Substitutions in a nanobody directed at a PepSY domain protein

The target is a PepSY domain-containing protein from Paracoccaceae, and the sequence used here may represent a single domain. Its site combines an exposed strand, neighbouring hydrophobic side chains and a short helical stretch.

Target sequence: MDMNRIDLTEQGFVVEAQELASAFGLEPGRVPGLLRENRITTRCETGEGEDAGRHRLTFFFQGQALRLTIDATGTILKRARFDVPTRSSA

Starting nanobody (VHH) sequence: QVQLVETGGGLVQPGGSLRLSCAASGFGEDDINSGWARQVPGKGLEWVSYIEKRIIILYQSSVKGRFTISRDNAKSTVYLQMNSLKPEDTAVYYCARPRPDPNSNKYGNGIEYWGQGTQVTVSS

Computed backbone of the complex, before any changes:
């Protein structure tokens, strides 16, 4: 039951608060509030065609992103961390 | 007026299970974010689990795989199924949600709660 899986449930993707906290240098207890205030934002993309069954789950905080690519069984195929452009009110 | 009632606590042996319920009434925001926090004896209040309507469920790492949060919006109720309970899970459990300003941490890590809590005691 380990760090290479994301459980996919009817009510959402199960993510450890510690994973987001570690990625963004935060205390785990702050993560729920940052999500509620949209200071950590999320984007979920579902694959089509050749990528059917895959999901990409991206979290954004303070100009940085953590992206998880997940297959249909919940296995994390890829983790990426990268900077994002901050000039994007367009 | 908003009311939250936590039920389902009790005394169990290590390895046992309990199911907590958080019934809400008076909320005009039945589909807003909800979670569970606990106050461990002699320690502060800490998040246990959080369910965000927009597809994210969070667990504290020490409970992941043993606890399951779920929500029934038709009943305005949030549940916490607790399996494989350990003595360190002993605490008062509260239905809770994050404060809007997480930097204003007056009550243990930005947690807002309204119920009186339900006691869970895991002991031989």
């Amino acid at each position: 039951m380990d760090m290479n899986r994301i459980d996919l449930t009817e009510q959402g993707f199960v993510v450890e608060a510690q994973e987001l906290a570690s990625a963004f240098g935060l205390e785990p207890g702050r993560v729920p509030g940052l999500l509620r205030e949209n200071r950590i934002t999320t984007r979920c993309e579902t694959g089509e065609g050749e990528d059917a069954g895959r999901h990409r789950l991206t979290f954004f905080f303070q100009g940085q992103a953590l992206r998880l690519t997940i297959d249909a069984t919940g296995t994390i195929l890829k983790r990426a961390r990268f900077d994002v452009p901050t000039r994007s009110s367009a | 007026q908003v009311q939250l009632v936590e039920t389902g606590g009790g005394l169990v042996q290590p390895g046992g299970s309990l199911r907590l319920s958080c019934a809400a009434s008076g909320f005009g925001e039945d589909d807003i974010n909800s979670g569970w926090a606990r106050q461990v004896p002699g320690k502060g209040l800490e998040w246990v689990s959080y369910i965000e309507k927009r597809i994210i469920i969070l667990y504290q790492s020490s409970v992941k795989g043993r606890f399951t949060i779920s929500r029934d919006n038709a009943k305005s109720t949030v549940y916490l199924q607790m399996n494989s309970l350990k003595p360190e899970d002993t605490a008062v459990y509260y239905c809770a949600r994050p404060r809007p300003d997480p930097n204003s941490n007056k009550y243990g890590n930005g947690i807002e709660y309204w119920g009186q809590g339900t006691q869970v005691t895991v002991s031989s």

Residues are numbered sequentially along each chain, without an antibody numbering scheme. All structures and effects on binding are computed rather than measured, and may be mistaken.

In the starting model, the binder's CDR2 pairs with the target strand at F13 and V15, while CDR3 meets the helix around target R36. Each round is compared with the working design, meaning the best variant so far, and its substitutions are kept only if it scores higher.

Round 1, R54→N/I56→F, is predicted to bind far worse. Binder R54 has no stable partner beforehand, whereas I56 rests against target V15, L57 and F59. The variant cannot be placed reliably on the target, so contacts do not reveal which substitution is responsible.

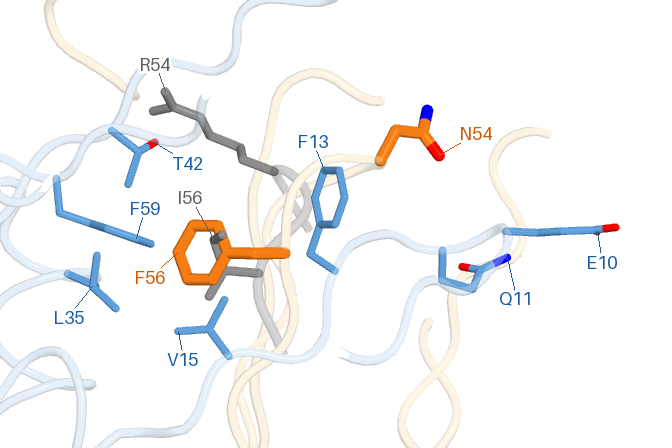
R54→N/I56→F is shown near target F13, V15 and F59, with old side chains gray, new ones orange and target residues blue. These views use one predicted model apiece and draw its polar contacts as dashes; the text follows the consensus of the predictions, so the two can differ.

Round 2, N103→S/N109→P in CDR3, is predicted to be harmless but brings no gain. Neither residue at binder position 103 engages the target, and proline at 109 gives up only a glancing contact with target G29.

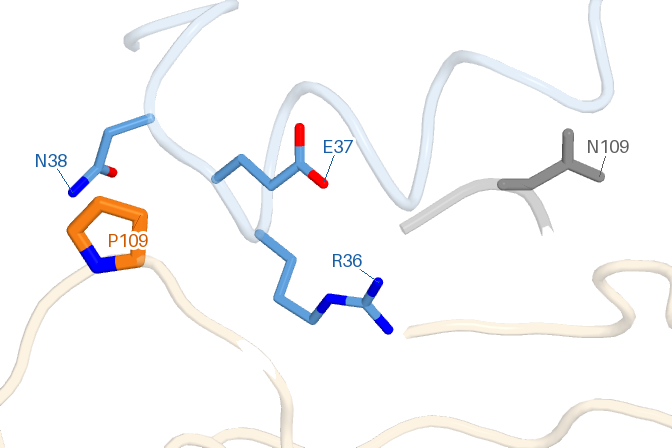
N109→P is shown near target R36, E37 and N38, with the old binder overlaid on the new pose.

Round 3, E52→Y/Y107→G, scores above the start and becomes the working design. Binder E52 has no lasting contact, but tyrosine reaches target L35, plausibly because a ring suits that nonpolar side chain better than a carboxylate does. Position 107 in CDR3 stays off the target, although an indirect contribution cannot be excluded.

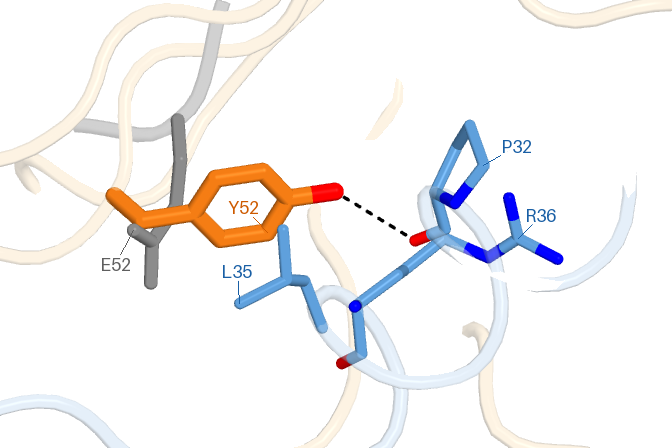
E52→Y is shown beside target P32, L35 and R36.

In round 4, Y50→R/I57→M is strongly disfavored by the calculation. Binder Y50 lies against target R36, and I57 covers Q11, G12 and V14 while its backbone hydrogen-bonds to F13 and V15. No dependable arrangement emerges for the variant. Charge repulsion from R36 and disturbed strand pairing are both possible causes.

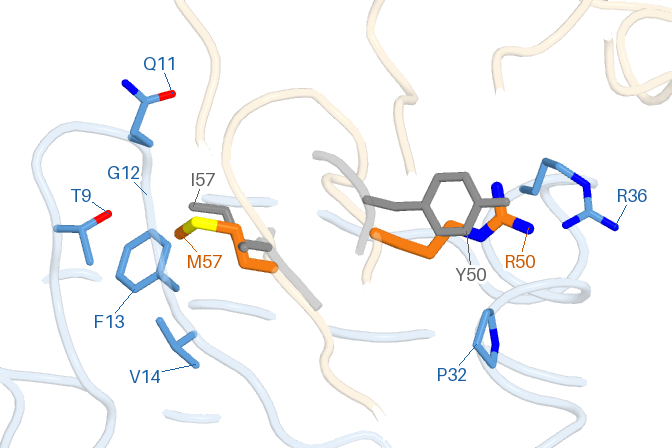
Y50→R/I57→M is shown with target Q11, G12, V14 and R36.

Round 5, I56→K/I111→E, is expected to hurt binding. Lysine leaves the target's V15, L57 and F59 patch, hydrogen-bonds to T9 and pairs its backbone with F13 and V15. The binder shifts, with R54 replacing I55 opposite target F13, while the previously unengaged position 111 gains a backbone hydrogen bond with target R36. The strand may slip to avoid burying a charge.

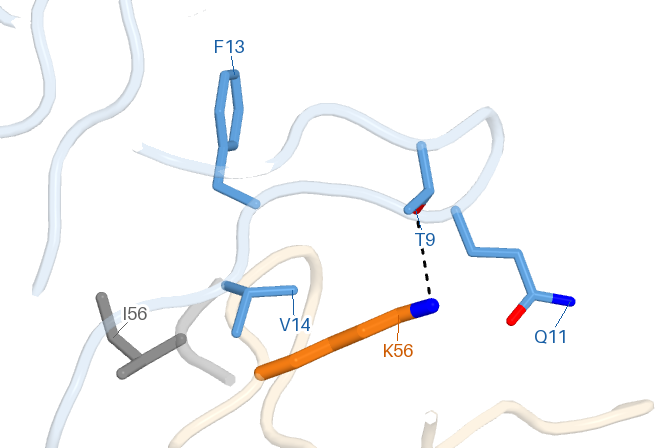
I56→K is shown near target T9, Q11, F13 and V14, with the old binder overlaid on the new pose.

Round 6, I51→Y/I56→M, scores below the working design. Tyrosine makes fuller contact with target Q11. Methionine keeps target V15 and F59 but exchanges L57 for F13 and L35, and binder I57 loses target G12. A poorer fit in the hydrophobic patch may contribute, though neither substitution is tested alone.

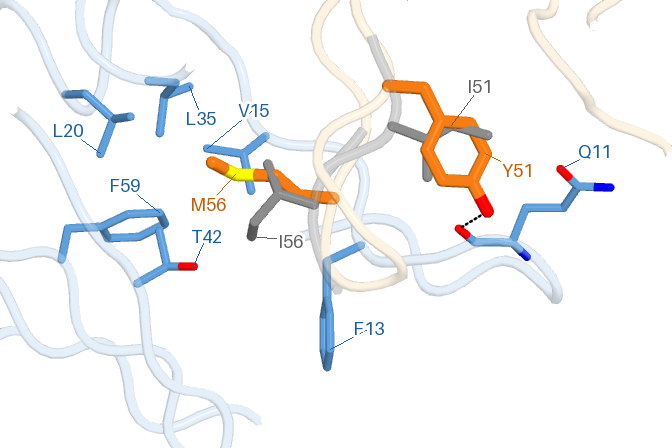
I51→Y/I56→M is shown among target Q11, F13, V15, L35 and F59.

Round 7, I57→P/P98→D, is predicted to be very harmful, and the model finds no trustworthy placement. Proline lacks the amide hydrogen that binder I57 uses in strand pairing, a likely liability. The other substitution removes the CDR3 proline that rests on target R36.

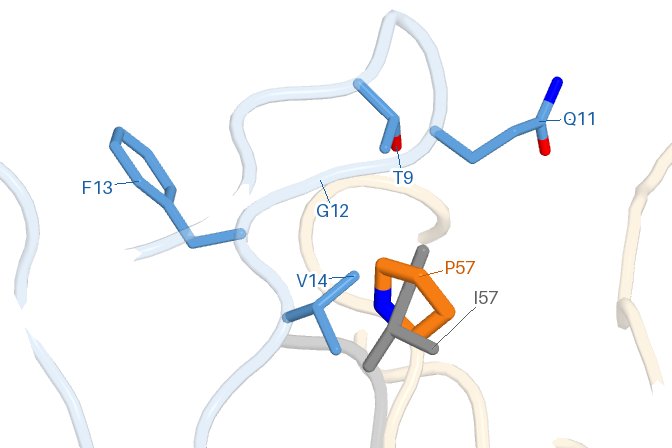
I57→P is shown by target Q11, G12, F13 and V14, with the variant overlaid on the earlier pose.

Round 8, I57→R/P98→E, scores far below the working design, again without a reliable complex. Arginine can still make backbone hydrogen bonds, so a missing amide hydrogen cannot explain both rounds. The fit of isoleucine against target V14, or of proline against target R36, may also matter.

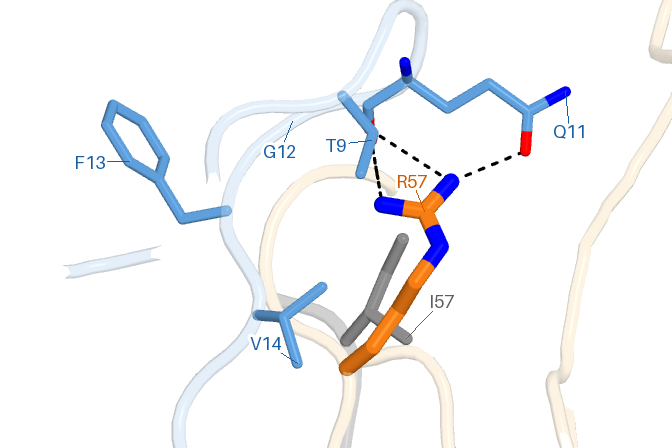
I57→R is shown alongside target Q11, G12, F13 and V14.

With I56→W/D101→L in round 9, predicted binding is about unchanged, and the pair is not kept. Tryptophan retains target V15, L57 and F59, adds F13 and hydrogen-bonds to T42. Binder L101 gains contact with target E37, while binder Y50 loses R36. The patch appears to have room for a large side chain.

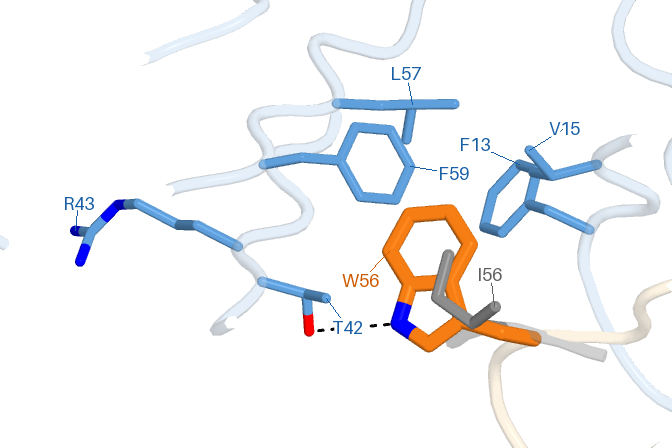
I56→W is shown among target F13, V15, T42, L57 and F59.

Round 10, I56→L/P100→R, scores level with the working design, which stays in place. Leucine keeps target V15 and F59 and trades L57 for L35, suggesting that contact with L57 is not essential. Binder position 100 has no consistent partner before or after.

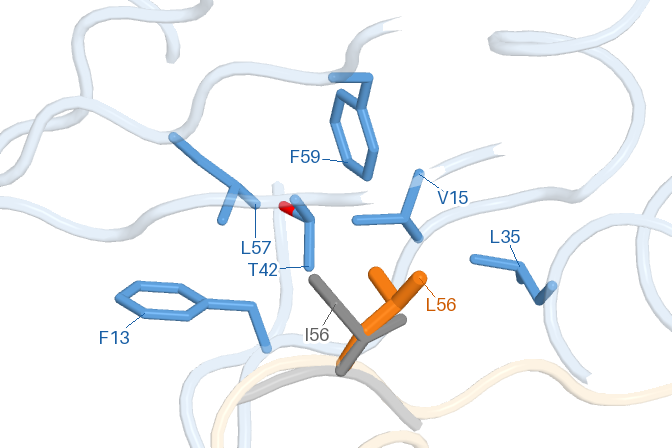
I56→L is shown with target V15, L35, L57 and F59.

In round 11, the calculation disfavors Y52→Q/I56→F. Glutamine only grazes target L35 and T42, where tyrosine sits firmly against L35. Phenylalanine keeps target F59 but exchanges V15 and L57 for F13, L35 and T42. Losing the tyrosine ring could explain the result, as could the altered fit at 56, though bulk alone is an unlikely cause given the tolerance of tryptophan.

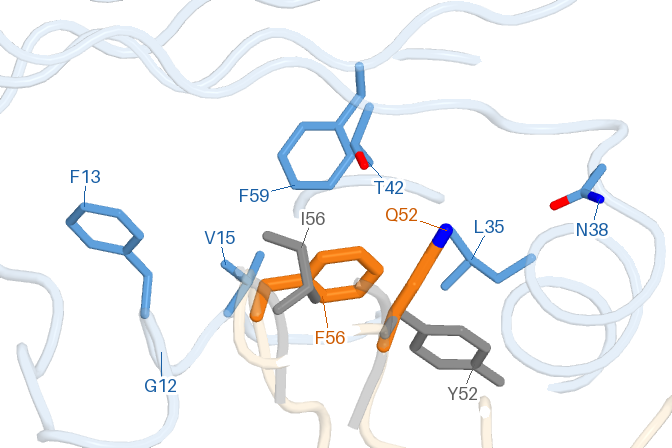
Y52→Q/I56→F is shown near target F13, L35, T42 and F59.

Round 12, Y50→V/L58→V, is predicted to bind worse. Binder V50 touches target P32 and L35 as well as R36, and V58 keeps leucine's partners, A17 and L35. Binder I57 loses target G12, but W47 and I55 gain contacts. These changes offer no clear explanation.

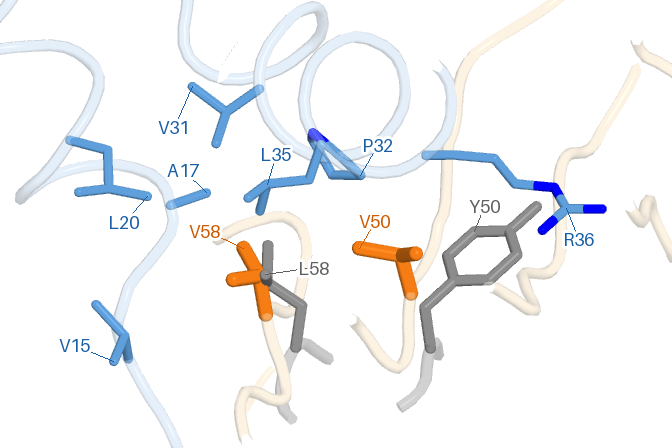
Y50→V/L58→V is shown with target A17, P32, L35 and R36.

Round 13, Y50→Q/I55→G, is predicted to be helpful, and both substitutions are carried forward. Glutamine gives up the contact with target R36, while glycine preserves the backbone bond to target F13. Nearby, binder Y52 gains target P32, and binder R54 hydrogen-bonds to N38 and the backbone of L35. Glycine may let the CDR2 turn settle closer to the helix.

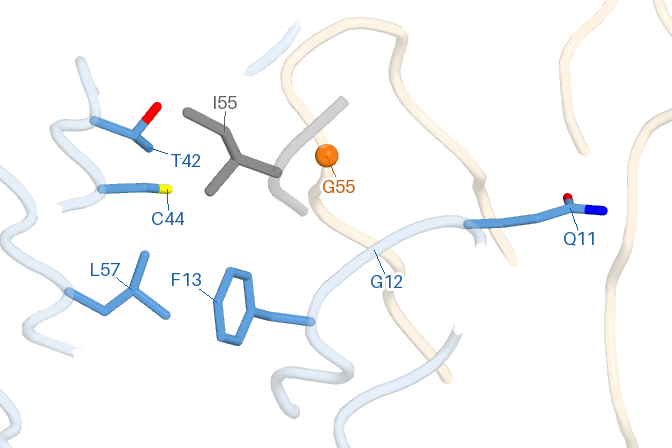
I55→G is shown beside target Q11, G12 and F13.

Round 14, D31→S/Y59→W, scores below the working design. Serine removes a salt bridge between CDR1 and target R36. Tryptophan stays on target V14 and adds backbone bonds to V15 and A17. The lost charge pair may outweigh the longer pairing, or the larger ring may carry its own cost.

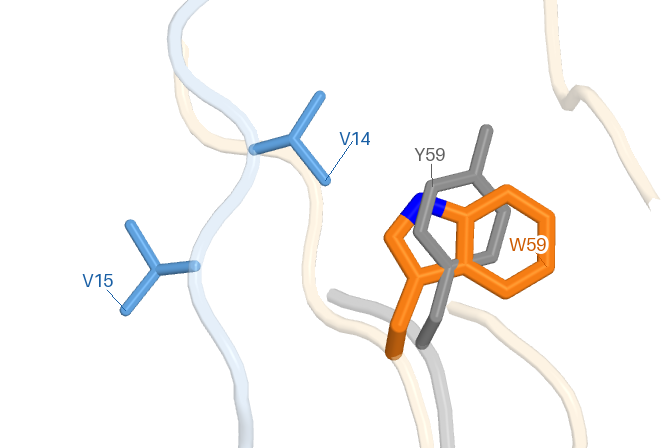
Y59→W is shown against target V14 and V15.

Round 15, Q50→Y/Y59→K, is favored by the calculation and becomes the working design. The restored tyrosine meets target P32. Lysine keeps target V14, reaches E16 and forms backbone bonds with V15 and A17. Tryptophan makes those bonds too, so the gain may owe more to a positive charge near E16 or to the return of Y50.

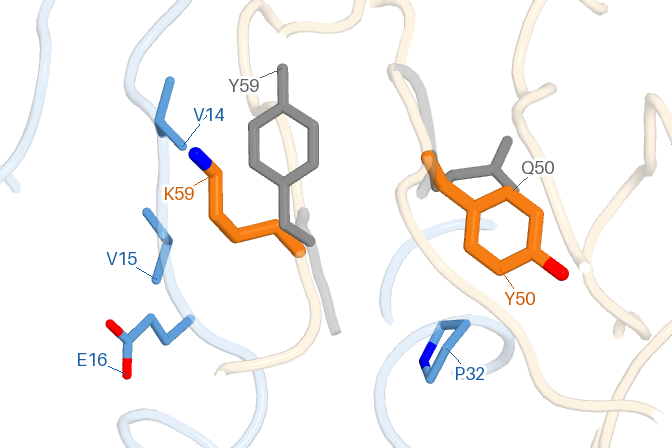
Q50→Y/Y59→K is shown with target V14, V15, E16 and P32.

Round 16, R54→Y/I57→V, is expected to hurt binding severely. Binder R54 lies against and hydrogen-bonds to target N38, while I57 pairs with the target strand and covers V14. The variant has no credible placement, so the loss of arginine cannot be separated from the shortening of isoleucine.

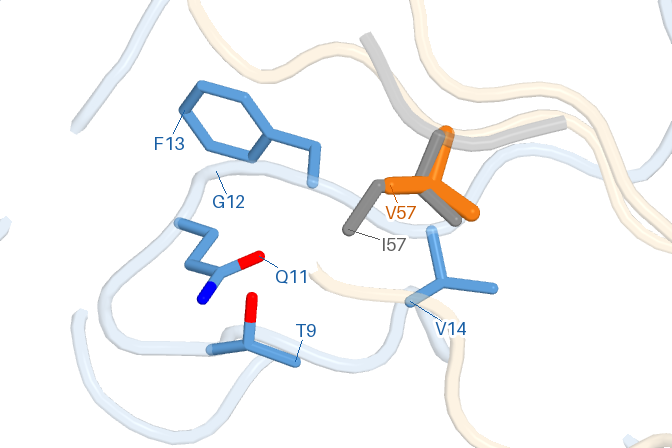
I57→V is shown next to target Q11, G12, F13 and V14.

The best design overall comes from round 15 and carries E52→Y/I55→G/Y59→K/Y107→G. It is predicted to bind far better than the start, with moderate confidence in the modelled interface.

Final sequence: QVQLVETGGGLVQPGGSLRLSCAASGFGEDDINSGWARQVPGKGLEWVSYIYKRGIILKQSSVKGRFTISRDNAKSTVYLQMNSLKPEDTAVYYCARPRPDPNSNKGGNGIEYWGQGTQVTVSS

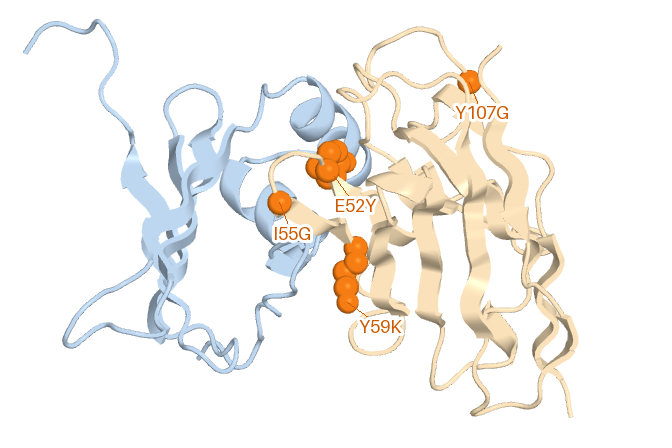
The final complex is shown with the target pale blue, the binder pale orange and side chains that differ from the start as orange spheres.

For this target, the predictions favor a CDR2 whose backbone at positions 55, 57 and 59 pairs with target F13, V15 and A17. The preferred binder has glycine at 55, isoleucine at 57 and lysine at 59, which joins K64 near target E16. Position 56 needs a hydrophobic side chain facing target F59: isoleucine serves, and variants with leucine or tryptophan score similarly. Against the helix, the favored set is binder Y50, Y52 and L58 around target P32 and L35, binder R54 at N38, and binder P98 and acidic E112 at R36.

The predictions argue against lysine at 56 and any of the tested replacements for I57. They also suggest caution with methionine or phenylalanine at 56, arginine at 50, acids at 98 and the loss of Y52 or R54. Because every round combines substitutions, these preferences for individual positions remain inferences.